The target was a YCII-related domain-containing protein from Micrococcales: MALFAVQYTYTDDADLVATFRPEHREFLSALHAEGTLLLSGPLGGTPGGLLVLTAESDAAALAALDADPFLRESVIVDRVAREWTVVIGEVPGA

The starting binder was a nanobody, numbered here sequentially along its chain: DVQLQASGGGSVQAGGSLRLSCVASQNVESLKVPGWYRQVPGSQRERVALIYKDKQRYAGSVEGRFTISRDNAKNSIYLQMNNLKPEDSAVYYCRAIDDDSYWGQGTQVTVSS

The two are predicted to dock like this:
Amino acid sequence: MALFAVQYTYTDDADLVATFRPEHREFLSALHAEGTLLLSGPLGGTPGGLLVLTAESDAAALAALDADPFLRESVIVDRVAREWTVVIGEVPGA
Amino acid sequence: DVQLQASGGGSVQAGGSLRLSCVASQNVESLKVPGWYRQVPGSQRERVALIYKDKQRYAGSVEGRFTISRDNAKNSIYLQMNNLKPEDSAVYYCRAIDDDSYWGQGTQVTVSS
């Protein structure tokens, strides 16, 4: 198991994002409660989000997020997973 | 909370047609993003069709074959499915946004080759 940073890029249709945000946050809260998702929050600038989770690979990190309503509803227009190594500081629950 | 009851599923041969119906418990005119979704066991739920800002949107796999509509007088949302293919076999759900993540019963569509 390793840490992965997953970056979401969202549609620029802010109304679509707002429409599905409650269901998206419910999904992420459940994933956090089970221990897979450690951190999540919006990125400044271009609409998007950063997620930090534990997985066996970048493919597994994305697979853990395949049920995200934002993916189903095309709020997410791109996502990328990269293994992340903490050198300075600590991630809670990691 | 809005309650939505989906019906009209069944078994058809490939190339056939079905019309799914969804009756809402409140005024369908006021519902956000009325839509049809489908799920095959072991897979994630897929959006099939949606009404967004009074425009219809479709998944690429069904565009040109399926038509979503809303009938305010009958308080209903419909999905007309034409030229059905075996890959369209799934449980179909209707949904609209009301701040609730609840998914009700679906209706089974089975398309034989």

All structures and binding outcomes were computational predictions, and none was measured.

## Variant 1: positions 52, 53 and 97

The binder received Y to F at position 52 and K to R at position 53 in CDR2, with I to Y at position 97 in CDR3. In short, predicted binding worsened. In the starting design, the initial reference, Y52 hydrogen-bonded to target D13 and the L16 backbone, K53 formed a salt bridge with target D15, and I97 lay against target F20. The variant could not be placed reliably, although phenylalanine's lack of a hydroxyl suggested one possible cost.

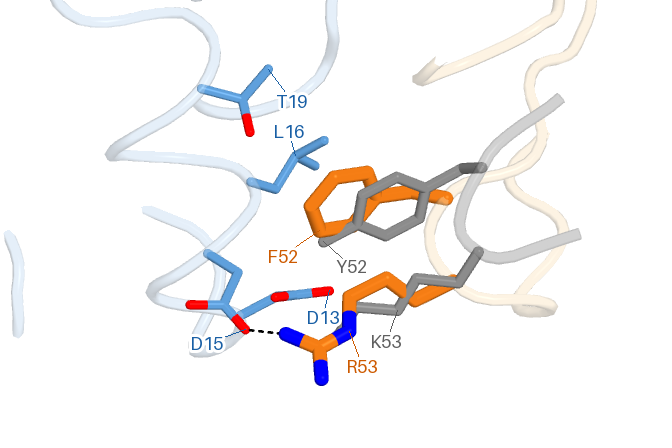
Y to F at position 52 and K to R at position 53 near target D13, D15 and L16, with old side chains gray, new ones orange and target residues blue. Here and below, any dashes link polar atoms that lie close in one sampled model; the text follows the consensus of the predictions, so the two can differ.

## Variant 2: positions 97 and 101

I to P at position 97 and S to R at position 101, both in CDR3, gave a poorer predicted binder than the reference. I97 had rested on target F20, while S101 grazed target E23. No dependable pose emerged. Proline may have distorted the loop, but its effect could not be separated from arginine's.

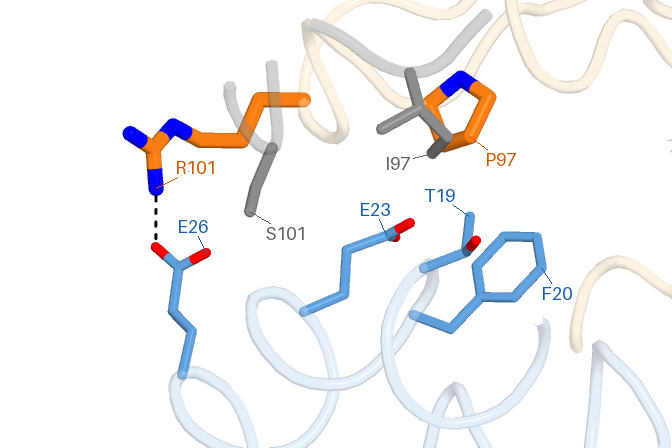
I to P at position 97 and S to R at position 101 near target F20 and E23.

## Variant 3: positions 57 and 95

After R to M at position 57 in CDR2 and R to Y at position 95 in CDR3, the binder was predicted to hold the target more loosely. R57 had only brushed target L16, whereas R95 paired with target E23 close to the like-charged target R72. Both binder charges were removed, but the resulting geometry was too uncertain to reveal a cause.

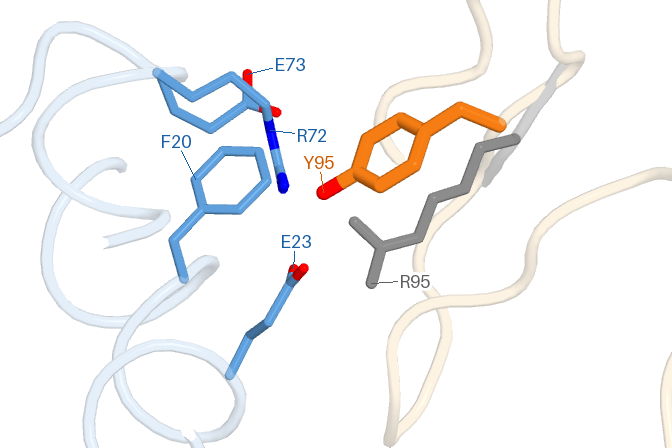
R to Y at position 95, overlaid on the reference pose, near target E23, R72 and E73.

## Variant 4: positions 33 and 101

I read V to L at position 33 in CDR1, with S to N at position 101, as a loss for predicted binding. V33 had sat against target T19 and F20, and S101 at the edge of target E23. Leucine may have crowded that helix, though no reliable complex was available to support this.

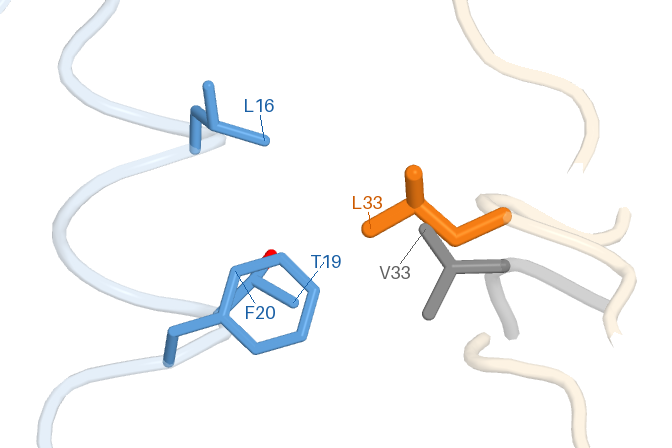
V to L at position 33 near target L16, T19 and F20.

## Variant 5: positions 31, 57 and 97

With L to F at position 31 in CDR1, R to K at position 57 and I to L at position 97, predicted binding moved downward. L31 had no stable partner, R57 skimmed target L16, and I97 met target F20. Although each replacement preserved charge or hydrophobic character, the pose became uncertain, and the earlier contacts did not explain why.

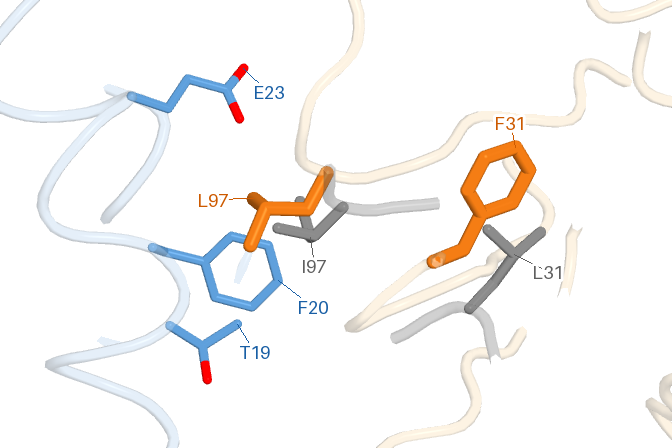
I to L at position 97 and L to F at position 31, with target T19, F20 and E23.

## Variant 6: positions 33 and 52

For V to G at position 33 and Y to S at position 52, the prediction was, in brief, weaker binding. V33 had covered target T19 and F20, and Y52 target D13 and L16. No convincing arrangement was found, perhaps because shrinking both side chains so far left too little surface to bury.

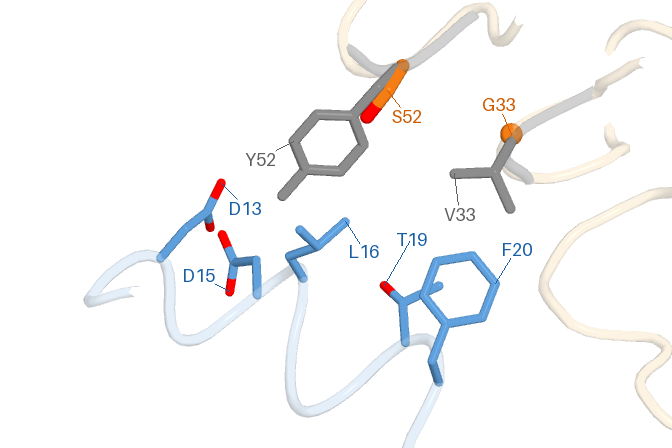
Y to S at position 52 and V to G at position 33, overlaid on the reference pose, near target D13, L16, T19 and F20.

## Variant 7: positions 33 and 97

V to A at position 33 and I to L at position 97 yielded a binder expected to be weaker than the reference. Both original side chains had touched target F20, so packing around that ring may have suffered, although the new pose was unresolved. The starting design remained the reference.

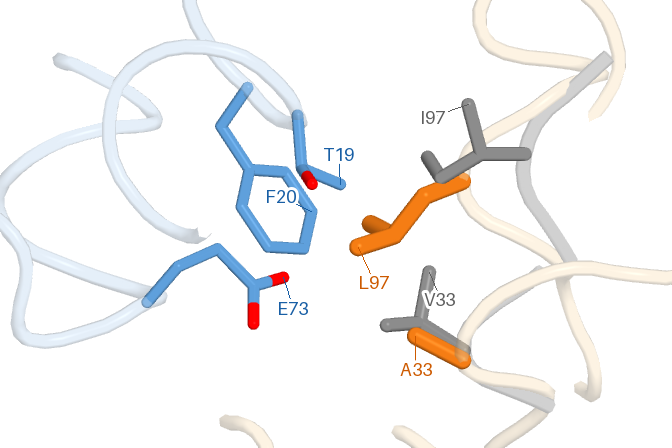
I to L at position 97 and V to A at position 33, overlaid on the reference pose, near target T19 and F20.

## Variant 8: positions 33 and 52

After V to A at position 33 and Y to H at position 52, the modelled binder held the target far more tightly, and it became the reference. A33 only grazed target T19 and F20. H52 gave up tyrosine's hydrogen bonds but lay against target D15, L16 and T19 and hydrogen-bonded to T19, a suitable partner for its compact, polar ring.

Elsewhere, binder L50 gained packing with target F20, R57 a salt bridge with target D13, and S101 a hydrogen bond with target E23, while K53 lost its bridge to target D15. The smaller pair may have let the binder settle differently on the helix, but neither replacement was tested alone.

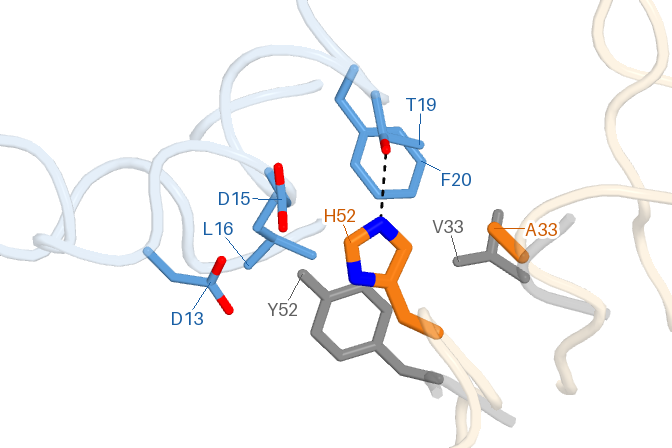
Y to H at position 52 and V to A at position 33 near target D15, L16, T19 and F20.

## Variant 9: positions 52 and 101

H to T at position 52 with S to N at position 101 amounted to a large loss in predicted binding. T52 hydrogen-bonded to target D15 but lacked histidine's packing and its bond to target T19, and N101 lost serine's bond to target E23. Binder Q44 and R95 also stopped packing against target A67 and F20, respectively. New salt bridges from K53 and R57 to target D15 apparently could not compensate.

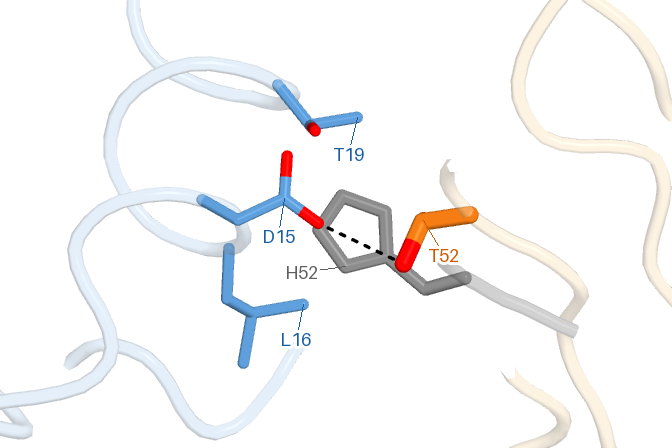
H to T at position 52 near target D15, L16 and T19.

## Variant 10: positions 31, 57 and 97

L to F at position 31, R to K at position 57 and I to L at position 97 moved predicted binding upward, and all were carried forward. The contacts offered no explanation. F31 had no steady partner, K57 kept the bridge to target D13 and L97 stayed on target F20, while R95 lost its packing with that ring and S101 its bond to target E23. The same replacements had been unfavorable in variant 5, so their effect evidently depended on binder positions 33 and 52.

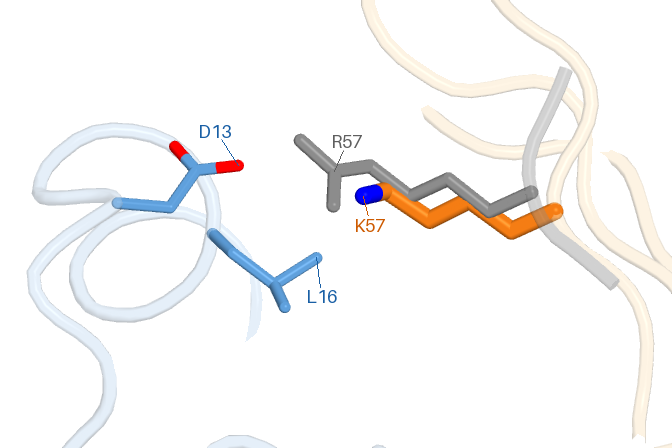
R to K at position 57 near target D13 and L16.

## Variant 11: positions 34 and 56

Put briefly, P to L at position 34 in CDR1 and Q to L at position 56 in CDR2 improved predicted binding, and both entered the reference. Neither position engaged the target consistently before or after, and binder W103 lost its packing against target R72. An indirect effect on loop shape was possible, but the contacts did not account for the gain.

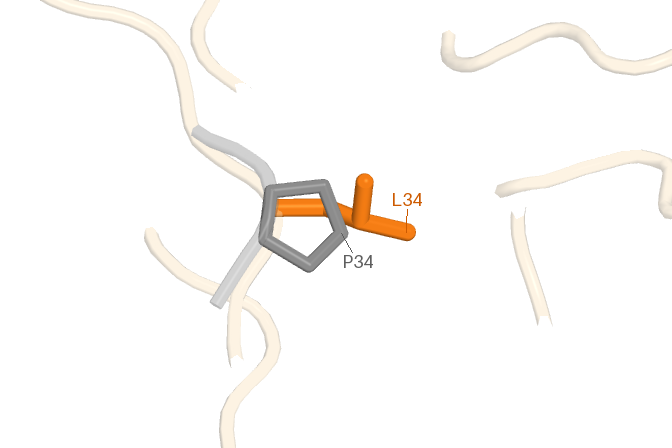
P to L at position 34, with no target residue close enough to be drawn.

## Variant 12: positions 32 and 57

K to D at position 32 in CDR1 and K to R at position 57 produced a poorer predicted binder than the reference. Position 32 still had no lasting contact, and arginine, like lysine, paired with target D13 and leaned on target L16. Binder K53 lost its packing with target D15. The charge reversal may have been unwelcome near this acidic surface, but it was not isolated.

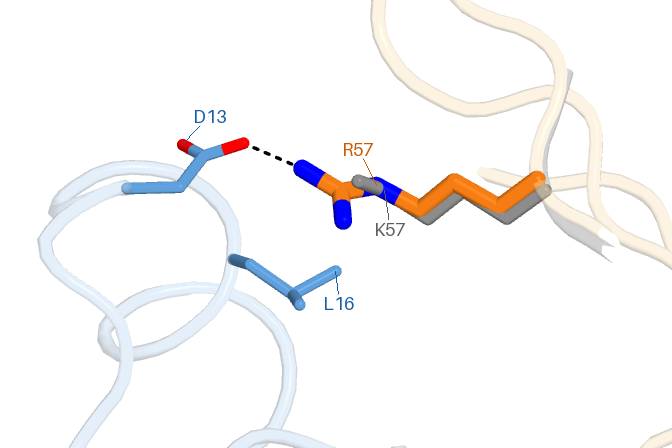
K to R at position 57 near target D13 and L16.

## Variant 13: positions 30, 32 and 52

After S to D at position 30 and K to E at position 32 in CDR1, with H to L at position 52, the predicted hold on the target loosened. D30, like serine, found no regular partner, while E32 gained a hydrogen bond to target T19 and K53 regained its bridge to target D15. L52 preserved histidine's packing but could not hydrogen-bond to target T19. That loss, the added negative charge, or both may have outweighed the gains.

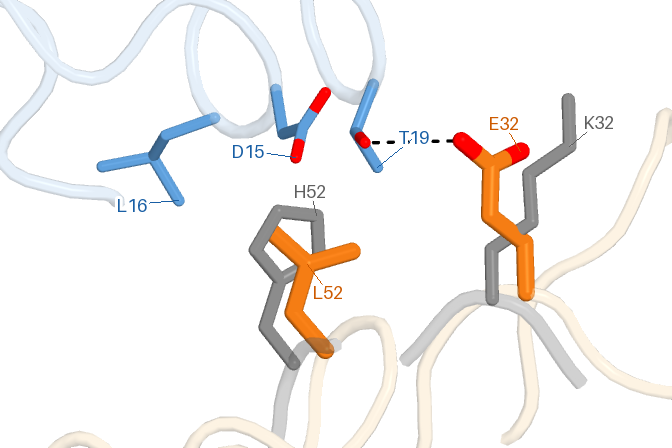
H to L at position 52 and K to E at position 32 near target D15, L16 and T19.

## Variant 14: positions 50 and 97

I took L to I at position 50 in CDR2 and L to V at position 97 to be a setback for predicted binding. Both positions touched target F20 before and after, so the contacts left this unexplained. Side chains that branch nearer the backbone may have fitted the ring less well in this setting.

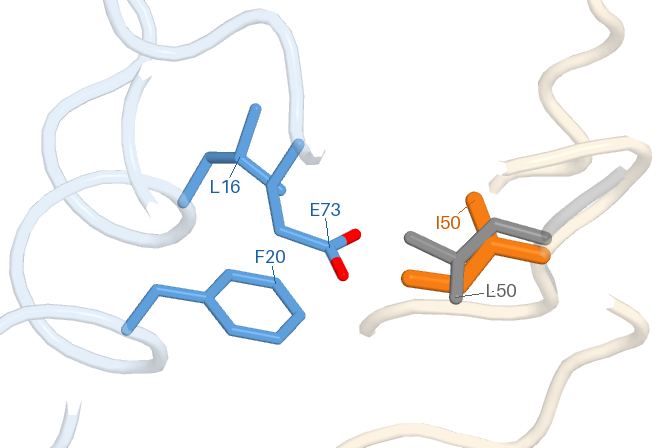
L to I at position 50 near target L16, F20 and E73.

## Variant 15: positions 50 and 97

With L to G at position 50 and L to M at position 97, computed binding fell sharply. G50 lost leucine's contact with target F20, while M97 kept its own and also reached target T19. Binder R47 gained a backbone hydrogen bond with target R72, and K53 and K55 formed salt bridges with target D15 and D13, respectively. These polar additions probably could not offset a gap beside the aromatic ring.

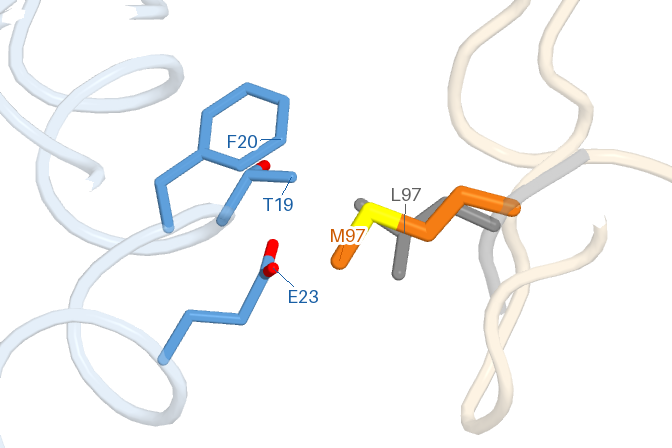
L to M at position 97 near target T19, F20 and E23.

## Variant 16: positions 50 and 97

The result of L to V at position 50 and L to V at position 97 was, in short, much worse predicted binding. Both leucines had pressed against target F20, but V50 merely brushed target E73, and V97 target T19 and F20. Framework R47 traded its salt bridge with target E73 for a hydrogen bond to target S74. Since variant 14 differed only in carrying I50, the steeper decline pointed to the shorter side chain at position 50.

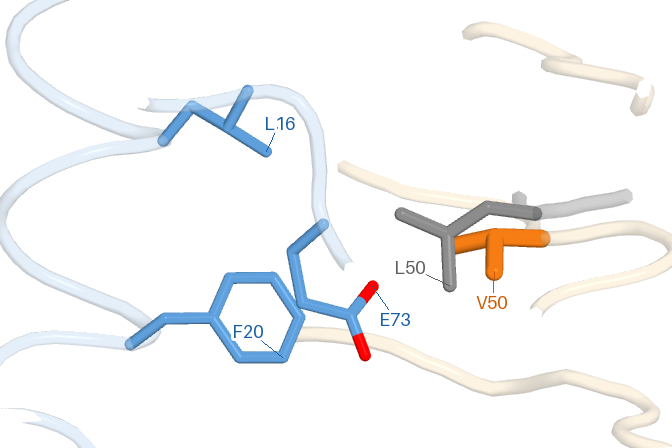
L to V at position 50 near target L16, F20 and E73.

## Variant 17: positions 50 and 95

L to Y at position 50 and R to Y at position 95 made a far poorer predicted binder than the reference. L50 had adjoined target F20, and R95 had bridged target E23 and E73 beside target R72. The aromatic rings may have been too bulky, though the variant had no trustworthy pose in which to check.

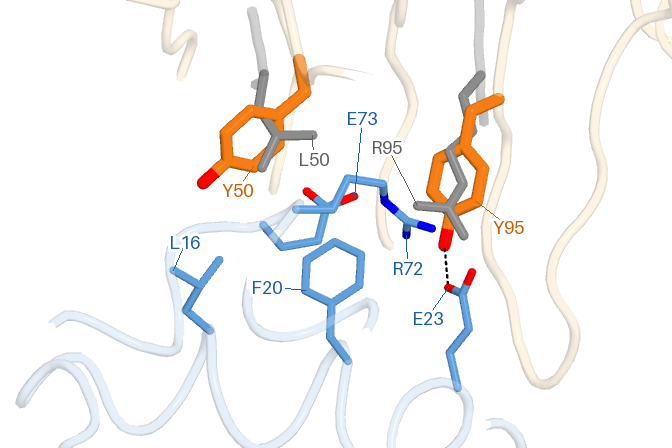
R to Y at position 95 and L to Y at position 50 near target F20, E23, R72 and E73.

## Variant 18: positions 95 and 97

After R to N at position 95 and L to S at position 97, the binder was expected to grip more tightly, and it became the reference. N95 made no persistent contact, surrendering arginine's salt bridges but also its proximity to the positive charge of target R72. S97 only skimmed target F20 and E23. Meanwhile, A33 closed onto target F20, and S101 packed against and hydrogen-bonded to target E23. Reduced repulsion and bulk may together have let these neighbors fit better.

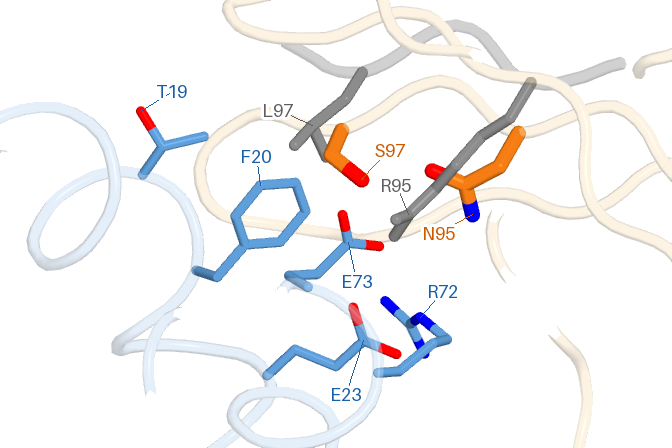
R to N at position 95 and L to S at position 97 near target F20, E23, R72 and E73.

## Variant 19: positions 33, 99 and 101

I regarded A to P at position 33, with D to L at position 99 and S to N at position 101 in CDR3, as a large predicted loss. A33 had packed against target F20, D99 had lightly touched target P22, and S101 had bonded to target E23. The variant could not be positioned with confidence. Every variant carrying N101 had fared worse, although always alongside other replacements.

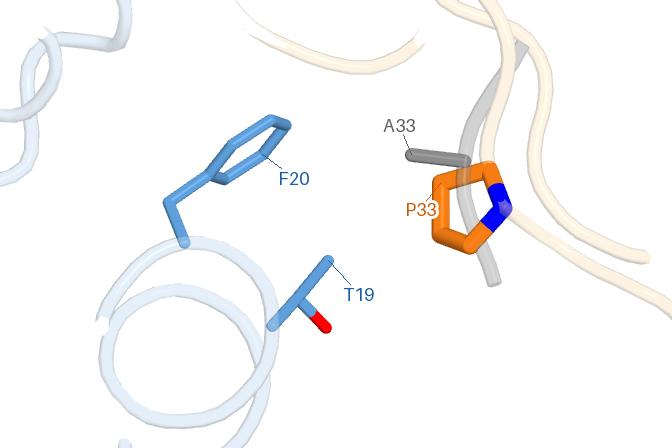
A to P at position 33, overlaid on the reference pose, near target T19 and F20.

## The resulting design and its interface

Variant 18 was the best design overall, with far better predicted binding than the start. It combined F31, A33, L34, H52, L56, K57, N95 and S97 in the sequence: DVQLQASGGGSVQAGGSLRLSCVASQNVESFKALGWYRQVPGSQRERVALIHKDKLKYAGSVEGRFTISRDNAKNSIYLQMNNLKPEDSAVYYCNASDDDSYWGQGTQVTVSS

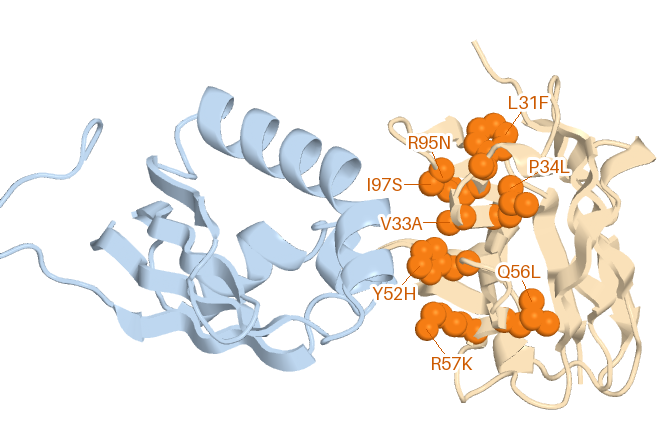
The final complex, with the target pale blue, the binder pale orange and side chains that differ from the start as orange spheres.

The predictions favored a binder fitted closely to the target helix spanning D15 to E23. At binder position 52, histidine combined packing on target D15, L16 and T19 with a hydrogen bond to T19, while K53 lay against target D15. Target F20 was best served by a small alanine at binder position 33 and a leucine at position 50, and target E23 by the small hydrogen-bonding S101. The unvaried framework held a second patch, with Y37 and R47 bonding to target E73, Y37 and W103 against target R72, and Q44 against target D66 and A67.

Small polar residues were favored as a pair at binder positions 95 and 97. The predictions disfavored variants that shortened or reshaped L50, or carried tyrosine at 95, proline at 33 or 97, an acidic residue at 32 or asparagine at 101, although these came with other replacements. Extra salt bridges did not rescue variants that lost packing or hydrogen bonds along the helix, and even conservative replacements changed in value with the residues around them.